# Designing a minibinder against RlmB

The target is the 23S rRNA (guanosine-2'-O-)-methyltransferase RlmB from Chitinophagia.

Target sequence: MLSRNEIKYIQSLCHKKQRQLEGLFIAEGPKIAEELLNSDFTIKKIYALPEWIAKNAINDIEVETIDEIDLSRISQLQTPHQVVIIAAQKNDFSKPVLKNKLSIVLDGIQDPGNMGTIIRIADWFGIENIICSEDTVELYNPKVIQSTMGSFVRTKVYYSNLNEFLKTVDVPVFGAMMKGENMYELQKPKEGLLVIGNEGKGIRNEILQYITNPITIPKKGGAESLNAAVAMGIILSHLV

Starting binder: RRVTQEELTAKYEEYIELLQAGELTEDQAIAKIFAAAFAFYLSNPKHGGPSPEQLAYRRSKARDWFGIDIEEVID

Structure prediction before any mutation:
Amino acid sequence: MLSRNEIKYIQSLCHKKQRQLEGLFIAEGPKIAEELLNSDFTIKKIYALPEWIAKNAINDIEVETIDEIDLSRISQLQTPHQVVIIAAQKNDFSKPVLKNKLSIVLDGIQDPGNMGTIIRIADWFGIENIICSEDTVELYNPKVIQSTMGSFVRTKVYYSNLNEFLKTVDVPVFGAMMKGENMYELQKPKEGLLVIGNEGKGIRNEILQYITNPITIPKKGGAESLNAAVAMGIILSHLV
Amino acid sequence: RRVTQEELTAKYEEYIELLQAGELTEDQAIAKIFAAAFAFYLSNPKHGGPSPEQLAYRRSKARDWFGIDIEEVID
């Protein structure tokens, strides 16, 4: 049985300011819990139904058995699912290593679902580095974490001023543009950055100057905007 | 028979149109795109494709993440 104060504390982690102050985040559900347990993230505490605890051998982590009423009070999901984990954020990324890797740049991705899907796509292709504009949605937003389905444990997500970052890179910078090299004719690069822009606005004009290797996705129609995750998935299917 | 770039482009356009019409979710569209690209590389092995390690990883996640049955794509 959770105290009122503990419930309020857990619920407060839905707010970005509180997550940043504590250096913590929340993840929910058996599948994401499995990913976290098999990762190098530091888990602070687990709150779970007896059925989850019975199936999972947990050592050296504080575990509290809760009932479904307490689970519903601390869960941020519409349908709470067995387990809530509090874990420490990772803030120790000093600088991305770009050499001999393909990495992703996100320019103004603000939808949490889209961000989570993008992280899953990156993981699917073995991409470790994601460099985000400062106005891109926070990784540790609970909706982002849930949308990754656990892929976030294998990615390094950086937030940076993209103008300052891109000024200093010496790898190819790819981006989807109307005039560029045909996607099917690209040679798979040893290294580079793939820039993905906001679904509505695309890549901002100030970022376009840094694209050295524009890519054209072949099409028959005149479609003017393409879902960012879909575009990323199509391009990476042919770059990796 | 090899899957051509034109056939693959047509598949991508079909899935994008279905997504825009609300007939596919984002995850469903991505799943169909990945399946089509995979079939392309299976029929065109000289163009590359995933390493054996990457393929094993993708098989392990395909159903949960995108609802893809990789074995149905192979067959």
């Amino acid at each position: 049985m959770l105290s009122r104060n503990e419930i309020k504390y857990i619920q407060s982690l839905c707010h970005k300011k509180q997550r940043q102050l504590e250096g913590l985040f929340i993840a929910e559900g058996p599948k994401i819990a499995e990913e976290l347990l098999n990762s190098d993230f530091t888990i602070k505490k687990i709150y779970a139904l007896p059925e989850w605890i019975a199936k999972n051998a947990i050592n050296d982590i504080e575990v509290e058995t809760i009932d479904e009423i307490d689970l519903s009070r601390i869960s941020q999901l519409q349908t709470p699912h067995q387990v809530v984990i509090i874990a420490a954020q990772k803030n120790d990324f000093s600088k991305p290593v770009l050499k001999n890797k393909l990495s992703i740049v996100l320019d103004g991705i603000q939808d949490p679902g889209n961000m989570g899907t993008i992280i899953r796509i990156a993981d699917w292709f073995g991409i470790e580095n994601i460099i985000c504009s400062e106005d891109t949605v926070e990784l540790y937003n609970p909706k982002v974490i849930q949308s990754t389905m656990g892929s976030f444990v294998r990615t390094k997500v950086y937030y940076s001023n993209l103008n300052e970052f891109l000024k200093t890179v010496d790898v190819p910078v790819f981006g989807a543009m109307m005039k560029g090299e045909n996607m099917y004719e690209l040679q798979k690069p040893k290294e580079g950055l793939l820039v993905i822009g906001n679904e509505g606005k695309g890549i901002r004009n100030e970022i376009l100057q840094y694209i050295t290797n524009p890519i054209t996705i072949p099409k028959k129609g005149g479609a003017e905007s393409l879902n960012a995750a879909v575009a990323m998935g199509i391009i990476l299917s042919h770059l990796v | 028979r090899r899957v051509t770039q034109e056939e693959l482009t047509a598949k991508y356009e079909e899935y994008i149109e279905l997504l825009q019409a609300g007939e596919l979710t984002e995850d469903q569209a991505i799943a169909k795109i990945f399946a089509a690209a995979f079939a392309f590389y299976l029929s065109n092995p000289k163009h590359g494709g995933p390493s054996p390690e990457q393929l094993a990883y993708r098989r392990s996640k395909a159903r949960d993440w995108f609802g893809i049955d990789i074995e149905e794509v192979i067959d």

All structures and binding outcomes here are computational predictions, not measurements.

## Variant 1

Leu8→Ile, Tyr12→Ile and Ile16→His, all in helix 1, sharply decrease predicted affinity. The original residues rest against target Tyr184, Leu226 and Ile234, and binder Tyr12 hydrogen-bonds to target His238. The variant cannot be placed reliably, so damage to this patch is only an inference. The starting design remains the parent, the best design so far.

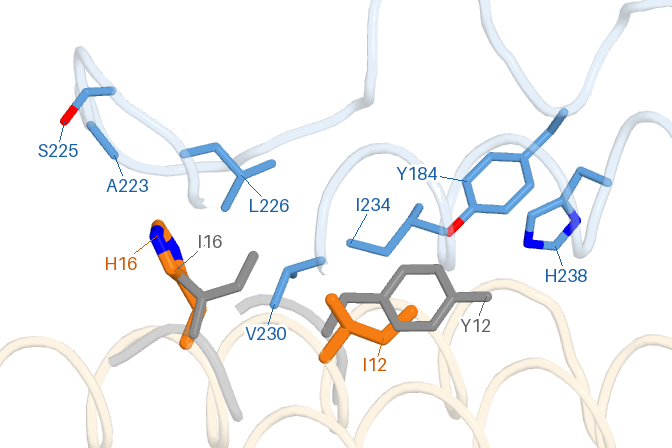
Ile16→His and Tyr12→Ile on the parent's pose, with old side chains gray, new ones orange, and target residues, including Leu226 and His238, blue. Throughout, dashed lines are the polar contacts of just the one model drawn; the text goes by what most predictions agree on, which may be fewer bonds.

## Variant 2

Ile33→Trp in helix 2 is expected to reduce affinity greatly. The isoleucine sits against target Ile234, while tryptophan yields no dependable pose. The indole is probably too large for this space, and isoleucine stays.

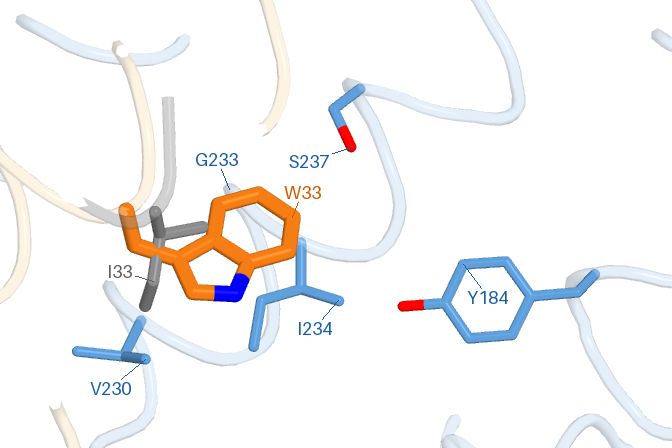
Ile33→Trp near target Gly233, Ile234 and Ser237.

## Variant 3

Trp65→Asp in helix 3 underperforms in silico and is dropped. Tryptophan covers target Arg120, Asp123, Trp124, Met149 and Ser151, whereas aspartate makes no lasting contact. Binder Tyr57 also loses its hydrogen bonds to target Asp123 and Arg154, suggesting that the large ring supports neighboring interactions.

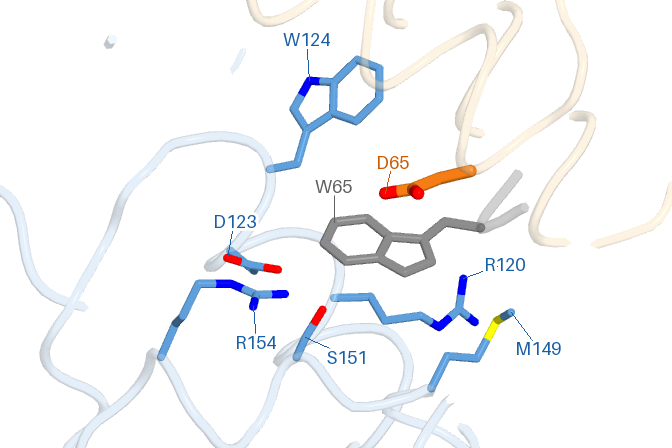
Trp65→Asp beside target Arg120, Asp123 and Met149.

## Variant 4

With Tyr41→Trp in helix 2, predicted affinity increases. The residue gives up a hydrogen bond to target His238 and lies against target Trp124 and Phe125, where a broad ring plausibly suits the aromatic surface. Helix 1 contacts also rearrange, with binder Ile16 reaching target Ile234. This variant becomes the parent.

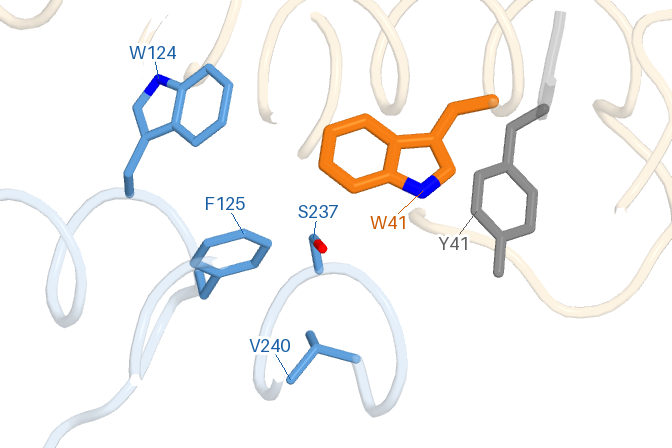
Tyr41→Trp near target Trp124 and Phe125, with the old binder overlaid on the new pose.

## Variant 5

Ile16→Tyr, Ile30→Phe and Asp64→Gln, one in each helix, are expected to hurt badly and are discarded. The parent's isoleucines meet target Ala229, Val230 and Ile234, and its aspartate forms a salt bridge with target Lys31. No credible complex emerges; crowding by the rings or loss of the charge could be responsible.

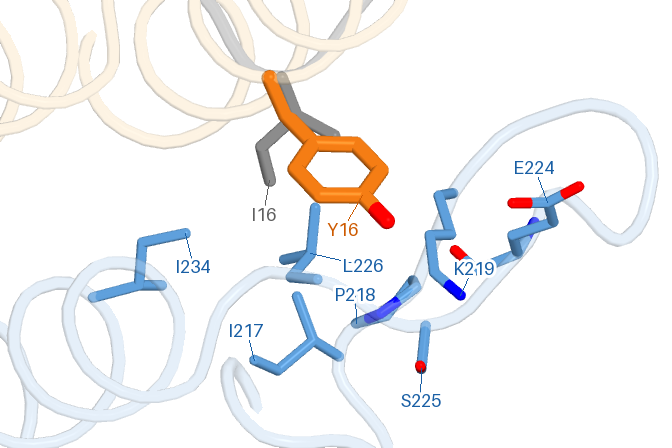
Ile16→Tyr on the parent's pose, near target Leu226 and Ile234.

## Variant 6

Tyr12→Lys, Phe38→Gln and Arg58→Glu decrease predicted affinity steeply, so the parent stands. Its Tyr12 hydrogen-bonds to target Ser237, its Phe38 touches target Trp124, and its Arg58 bonds to that tryptophan's backbone. Glutamate cannot replace arginine as a hydrogen-bond donor, but without a trustworthy pose the cause remains open.

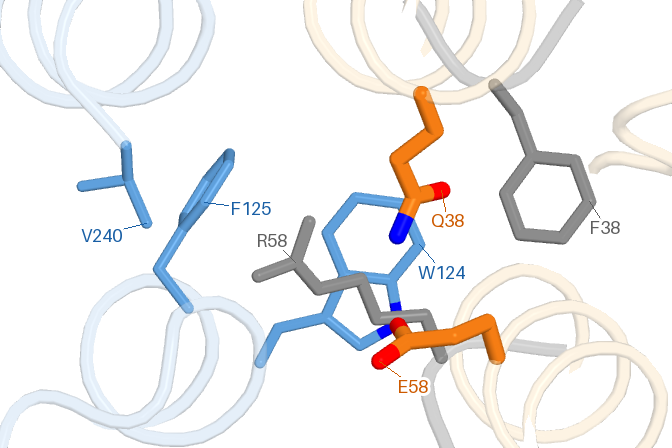
Arg58→Glu and Phe38→Gln on the parent's pose, beside target Trp124 and Phe125.

## Variant 7

Combining Tyr12→Leu, Phe34→Arg and Trp65→Thr is expected to reduce affinity severely, and none is kept. Binder Phe34, in helix 2, nestles among target Ile121, Trp124, Phe125 and Gly233, a nonpolar setting likely to disfavor a charge. The rings at binder positions 12 and 65 vanish too, and the variant's placement is uncertain.

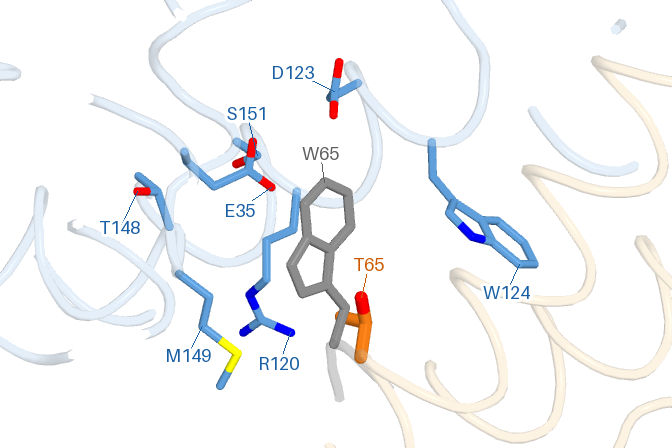
Trp65→Thr on the parent's pose, near target Arg120, Asp123 and Met149.

## Variant 8

The variant with Glu26→Asn, Ile30→Leu and Tyr57→Phe outperforms the parent in silico. In helix 2, Leu30 trades target Ala229 for Ile121 while retaining Val230. Binder Asn26 stays against target Asn227, and binder Phe57 against target Asp123 and Arg154, both without their predecessors' hydrogen bonds. Shape may matter more than those bonds here. All three changes carry forward, sharing the credit.

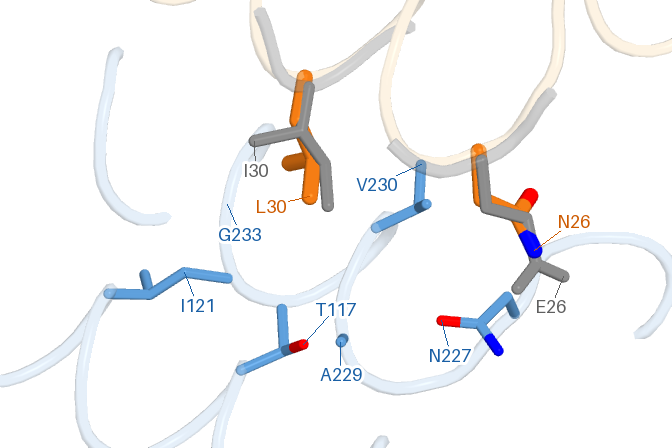
Ile30→Leu and Glu26→Asn near target Ile121, Asn227 and Val230.

## Variant 9

Tyr12→Leu, Ile16→Leu and Leu30→Val bring a large decrease in predicted affinity and are set aside. Binder Leu12 cannot keep the hydrogen bond to target Ser237 and only grazes target Tyr184, while the shorter Val30 no longer reaches target Ile121. Binder Leu16 adds contact with target Leu226, apparently too little to compensate.

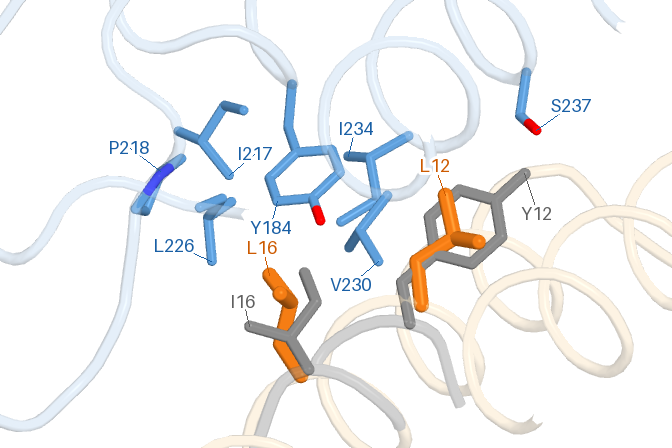
Ile16→Leu and Tyr12→Leu near target Tyr184, Leu226 and Ser237.

## Variant 10

Thr9→Ile, Leu30→Glu and Phe57→Trp are expected to hurt substantially, leaving the parent in place. Its Thr9 touches target Tyr184, and its Phe57 meets target Asp123 and Arg154. The new complex is poorly defined, but burying a carboxylate where leucine meets target Ile121 and Val230 is one likely cost.

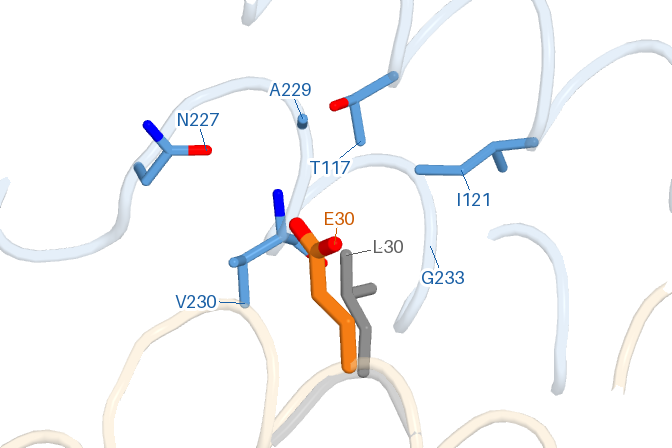
Leu30→Glu on the parent's pose, beside target Ile121 and Val230.

## Variant 11

With Gln20→Asn, Asp27→Glu, Lys61→Gln and Trp65→Val, the design underperforms heavily in silico and is not retained. The binder shifts, its Asn20 hydrogen-bonding to target Ser225 and its Glu27 pairing with target Arg120. These gains seem insufficient to offset the loss of the tryptophan's packing and the lysine's salt bridge to target Glu35.

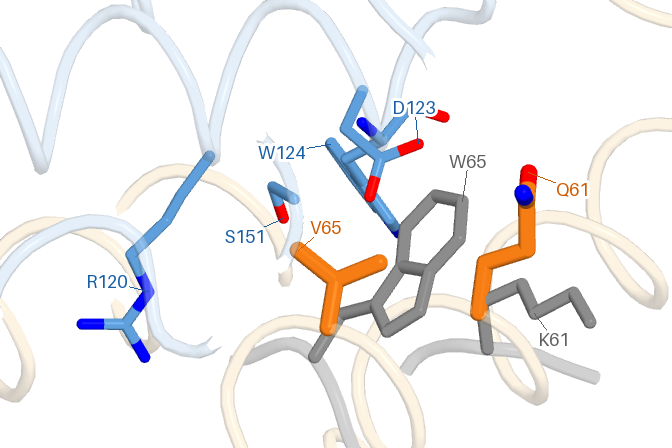
Trp65→Val and Lys61→Gln near target Arg120 and Trp124, with the old binder overlaid on the new pose.

## Variant 12

Tyr12→Glu leaves predicted affinity about the same. Glutamate hydrogen-bonds to target His238, replacing tyrosine's contacts with target Tyr184 and Ser237. A ring therefore seems dispensable here if a suitable polar contact takes over. The parent keeps its tyrosine.

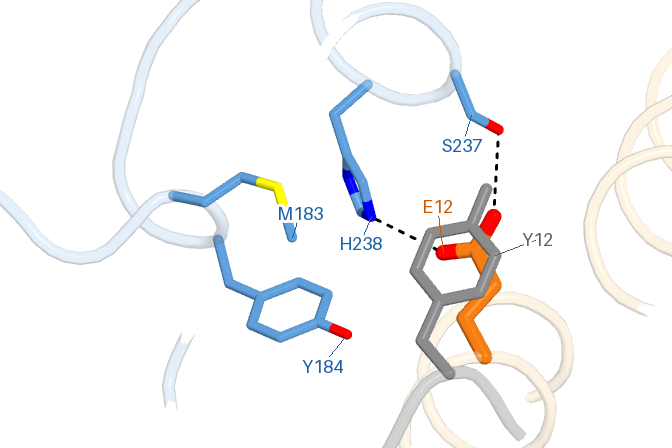
Tyr12→Glu near target Tyr184, Ser237 and His238.

## Variant 13

Ala37→Met, Arg58→Tyr and Ile68→Ala are expected to reduce affinity markedly and are dropped. Binder Met37 gains packing against target Phe125 and Ser237. However, binder Tyr58 lacks arginine's bond to the backbone of target Trp124, and the small loop residue Ala68 no longer reaches that tryptophan. Binder Trp65 also loses contacts, suggesting wider loosening along helix 3.

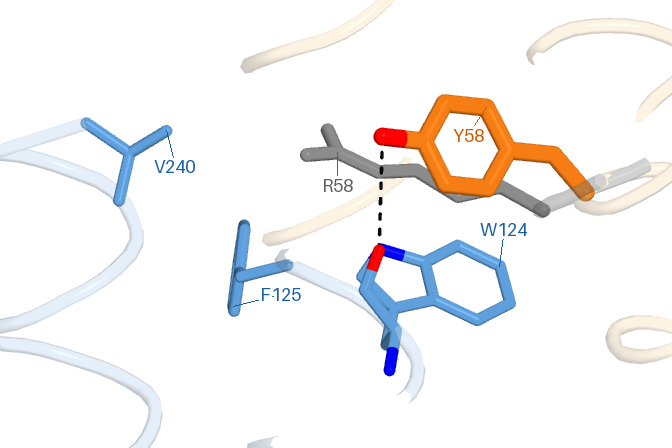
Arg58→Tyr beside target Trp124 and Phe125.

## Variant 14

Gly48→Pro performs much like the parent in silico and is not adopted. Either loop residue merely brushes target Lys188, which may explain why a stiffer backbone matters little.

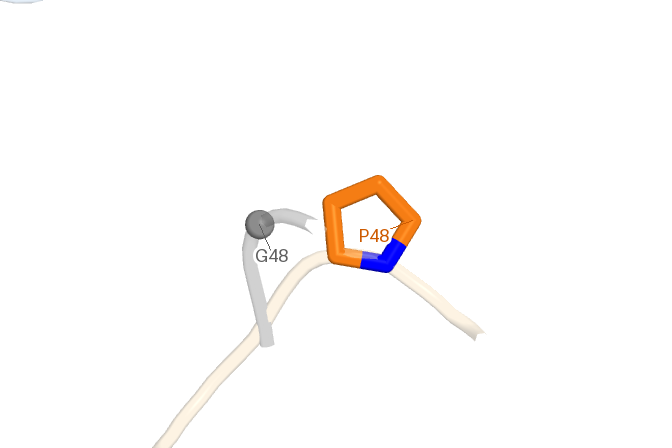
Gly48→Pro, with no target residue close enough to draw.

## Variant 15

Tyr12→Glu, Trp41→Tyr, Trp65→Tyr and Asp75→Ser are together expected to enhance affinity, and they define the new parent. Binder Tyr65 preserves tryptophan's packing and adds hydrogen bonds to target Asp123 and Arg154. Binder Glu12 bonds to target Tyr184, Ser237 and His238.

Binder position 41 now has only marginal contact with either ring, and position 75 has no stable partner. Since Glu12 alone is neutral, Tyr65 is a plausible contributor, although no variant isolates it.

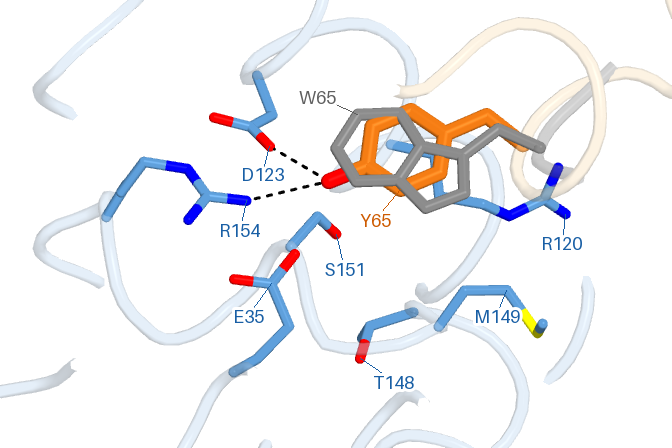
Trp65→Tyr among target Arg120, Asp123, Met149 and Arg154.

## Variant 16

After Glu12→Tyr, Asn26→Phe and Ala62→Leu, predicted affinity decreases sharply, and the parent is kept. Binder Phe26 spreads onto target Thr117, Ile121 and Ala229, but the pose moves. Binder Tyr12 hydrogen-bonds only to target His238, and binder Leu62 loses alanine's contact with target Trp124. The added bulk may prevent the helices from seating together.

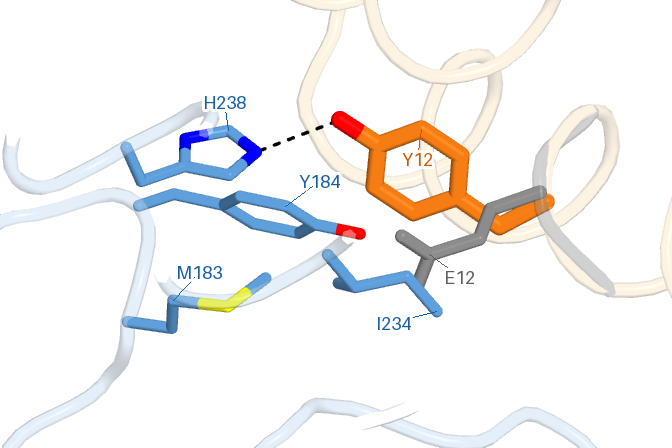
Glu12→Tyr near target Tyr184 and His238, with the old binder overlaid on the new pose.

## Variant 17

Glu12→Pro, Glu13→Tyr and Tyr41→Phe are expected to hurt and are not carried forward. Proline removes glutamate's hydrogen bonds and may distort helix 1. Binder Tyr13 adds contact with target Pro218, apparently without making up the loss, while binder Phe41 finds no consistent partner.

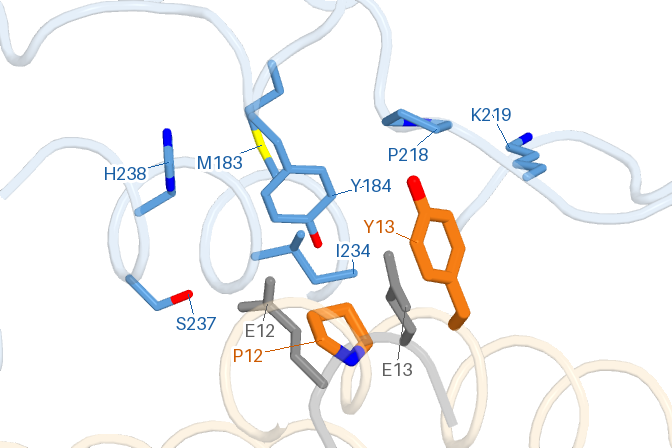
Glu12→Pro and Glu13→Tyr near target Tyr184, Pro218 and His238.

## What the predictions favor

Variant 15 is the best design overall, far outperforming the start in silico. It carries Tyr12→Glu, Glu26→Asn, Ile30→Leu, Tyr57→Phe, Trp65→Tyr and Asp75→Ser, with position 41 back to tyrosine.

Final binder: RRVTQEELTAKEEEYIELLQAGELTNDQALAKIFAAAFAFYLSNPKHGGPSPEQLAFRRSKARDYFGIDIEEVIS

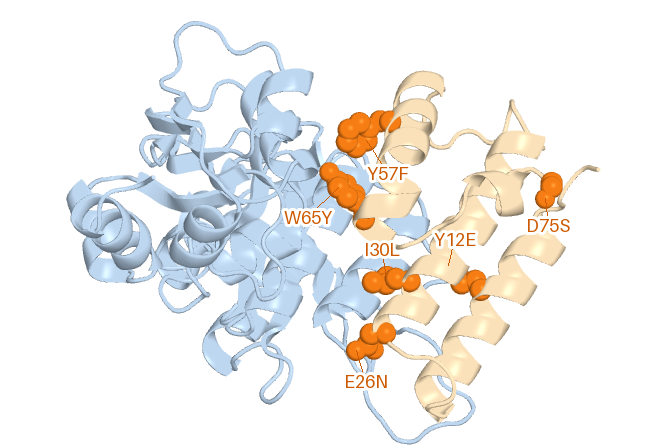
The final complex, with the target pale blue, the binder pale orange and side chains that differ from the start as orange spheres.

The predictions favor a closely fitted hydrophobic center. Binder Ile16, Leu30 and Ile33 supply medium-sized aliphatic side chains against target Ile121, Val230 and Ile234. Binder Phe34, Ala62, Phe66 and Ile68 surround target Trp124, whose backbone accepts a hydrogen bond from binder Arg58.

Around that center, they favor matched polar groups. Binder position 12 suits a hydrogen-bonding residue, glutamate or tyrosine, facing target Tyr184, Ser237 and His238. Position 65 suits an aromatic ring, with tyrosine also reaching target Asp123 and Arg154 through hydrogen bonds. Binder Lys61 and Asp64 complement target Glu35 and Lys31.

Single changes argue against tryptophan at binder position 33 and aspartate at 65. Combined changes argue, less certainly, against charges at 30 or 34, small side chains at 65, aliphatic residues or proline at 12, extra bulk at 26 and 62, and replacing Arg58.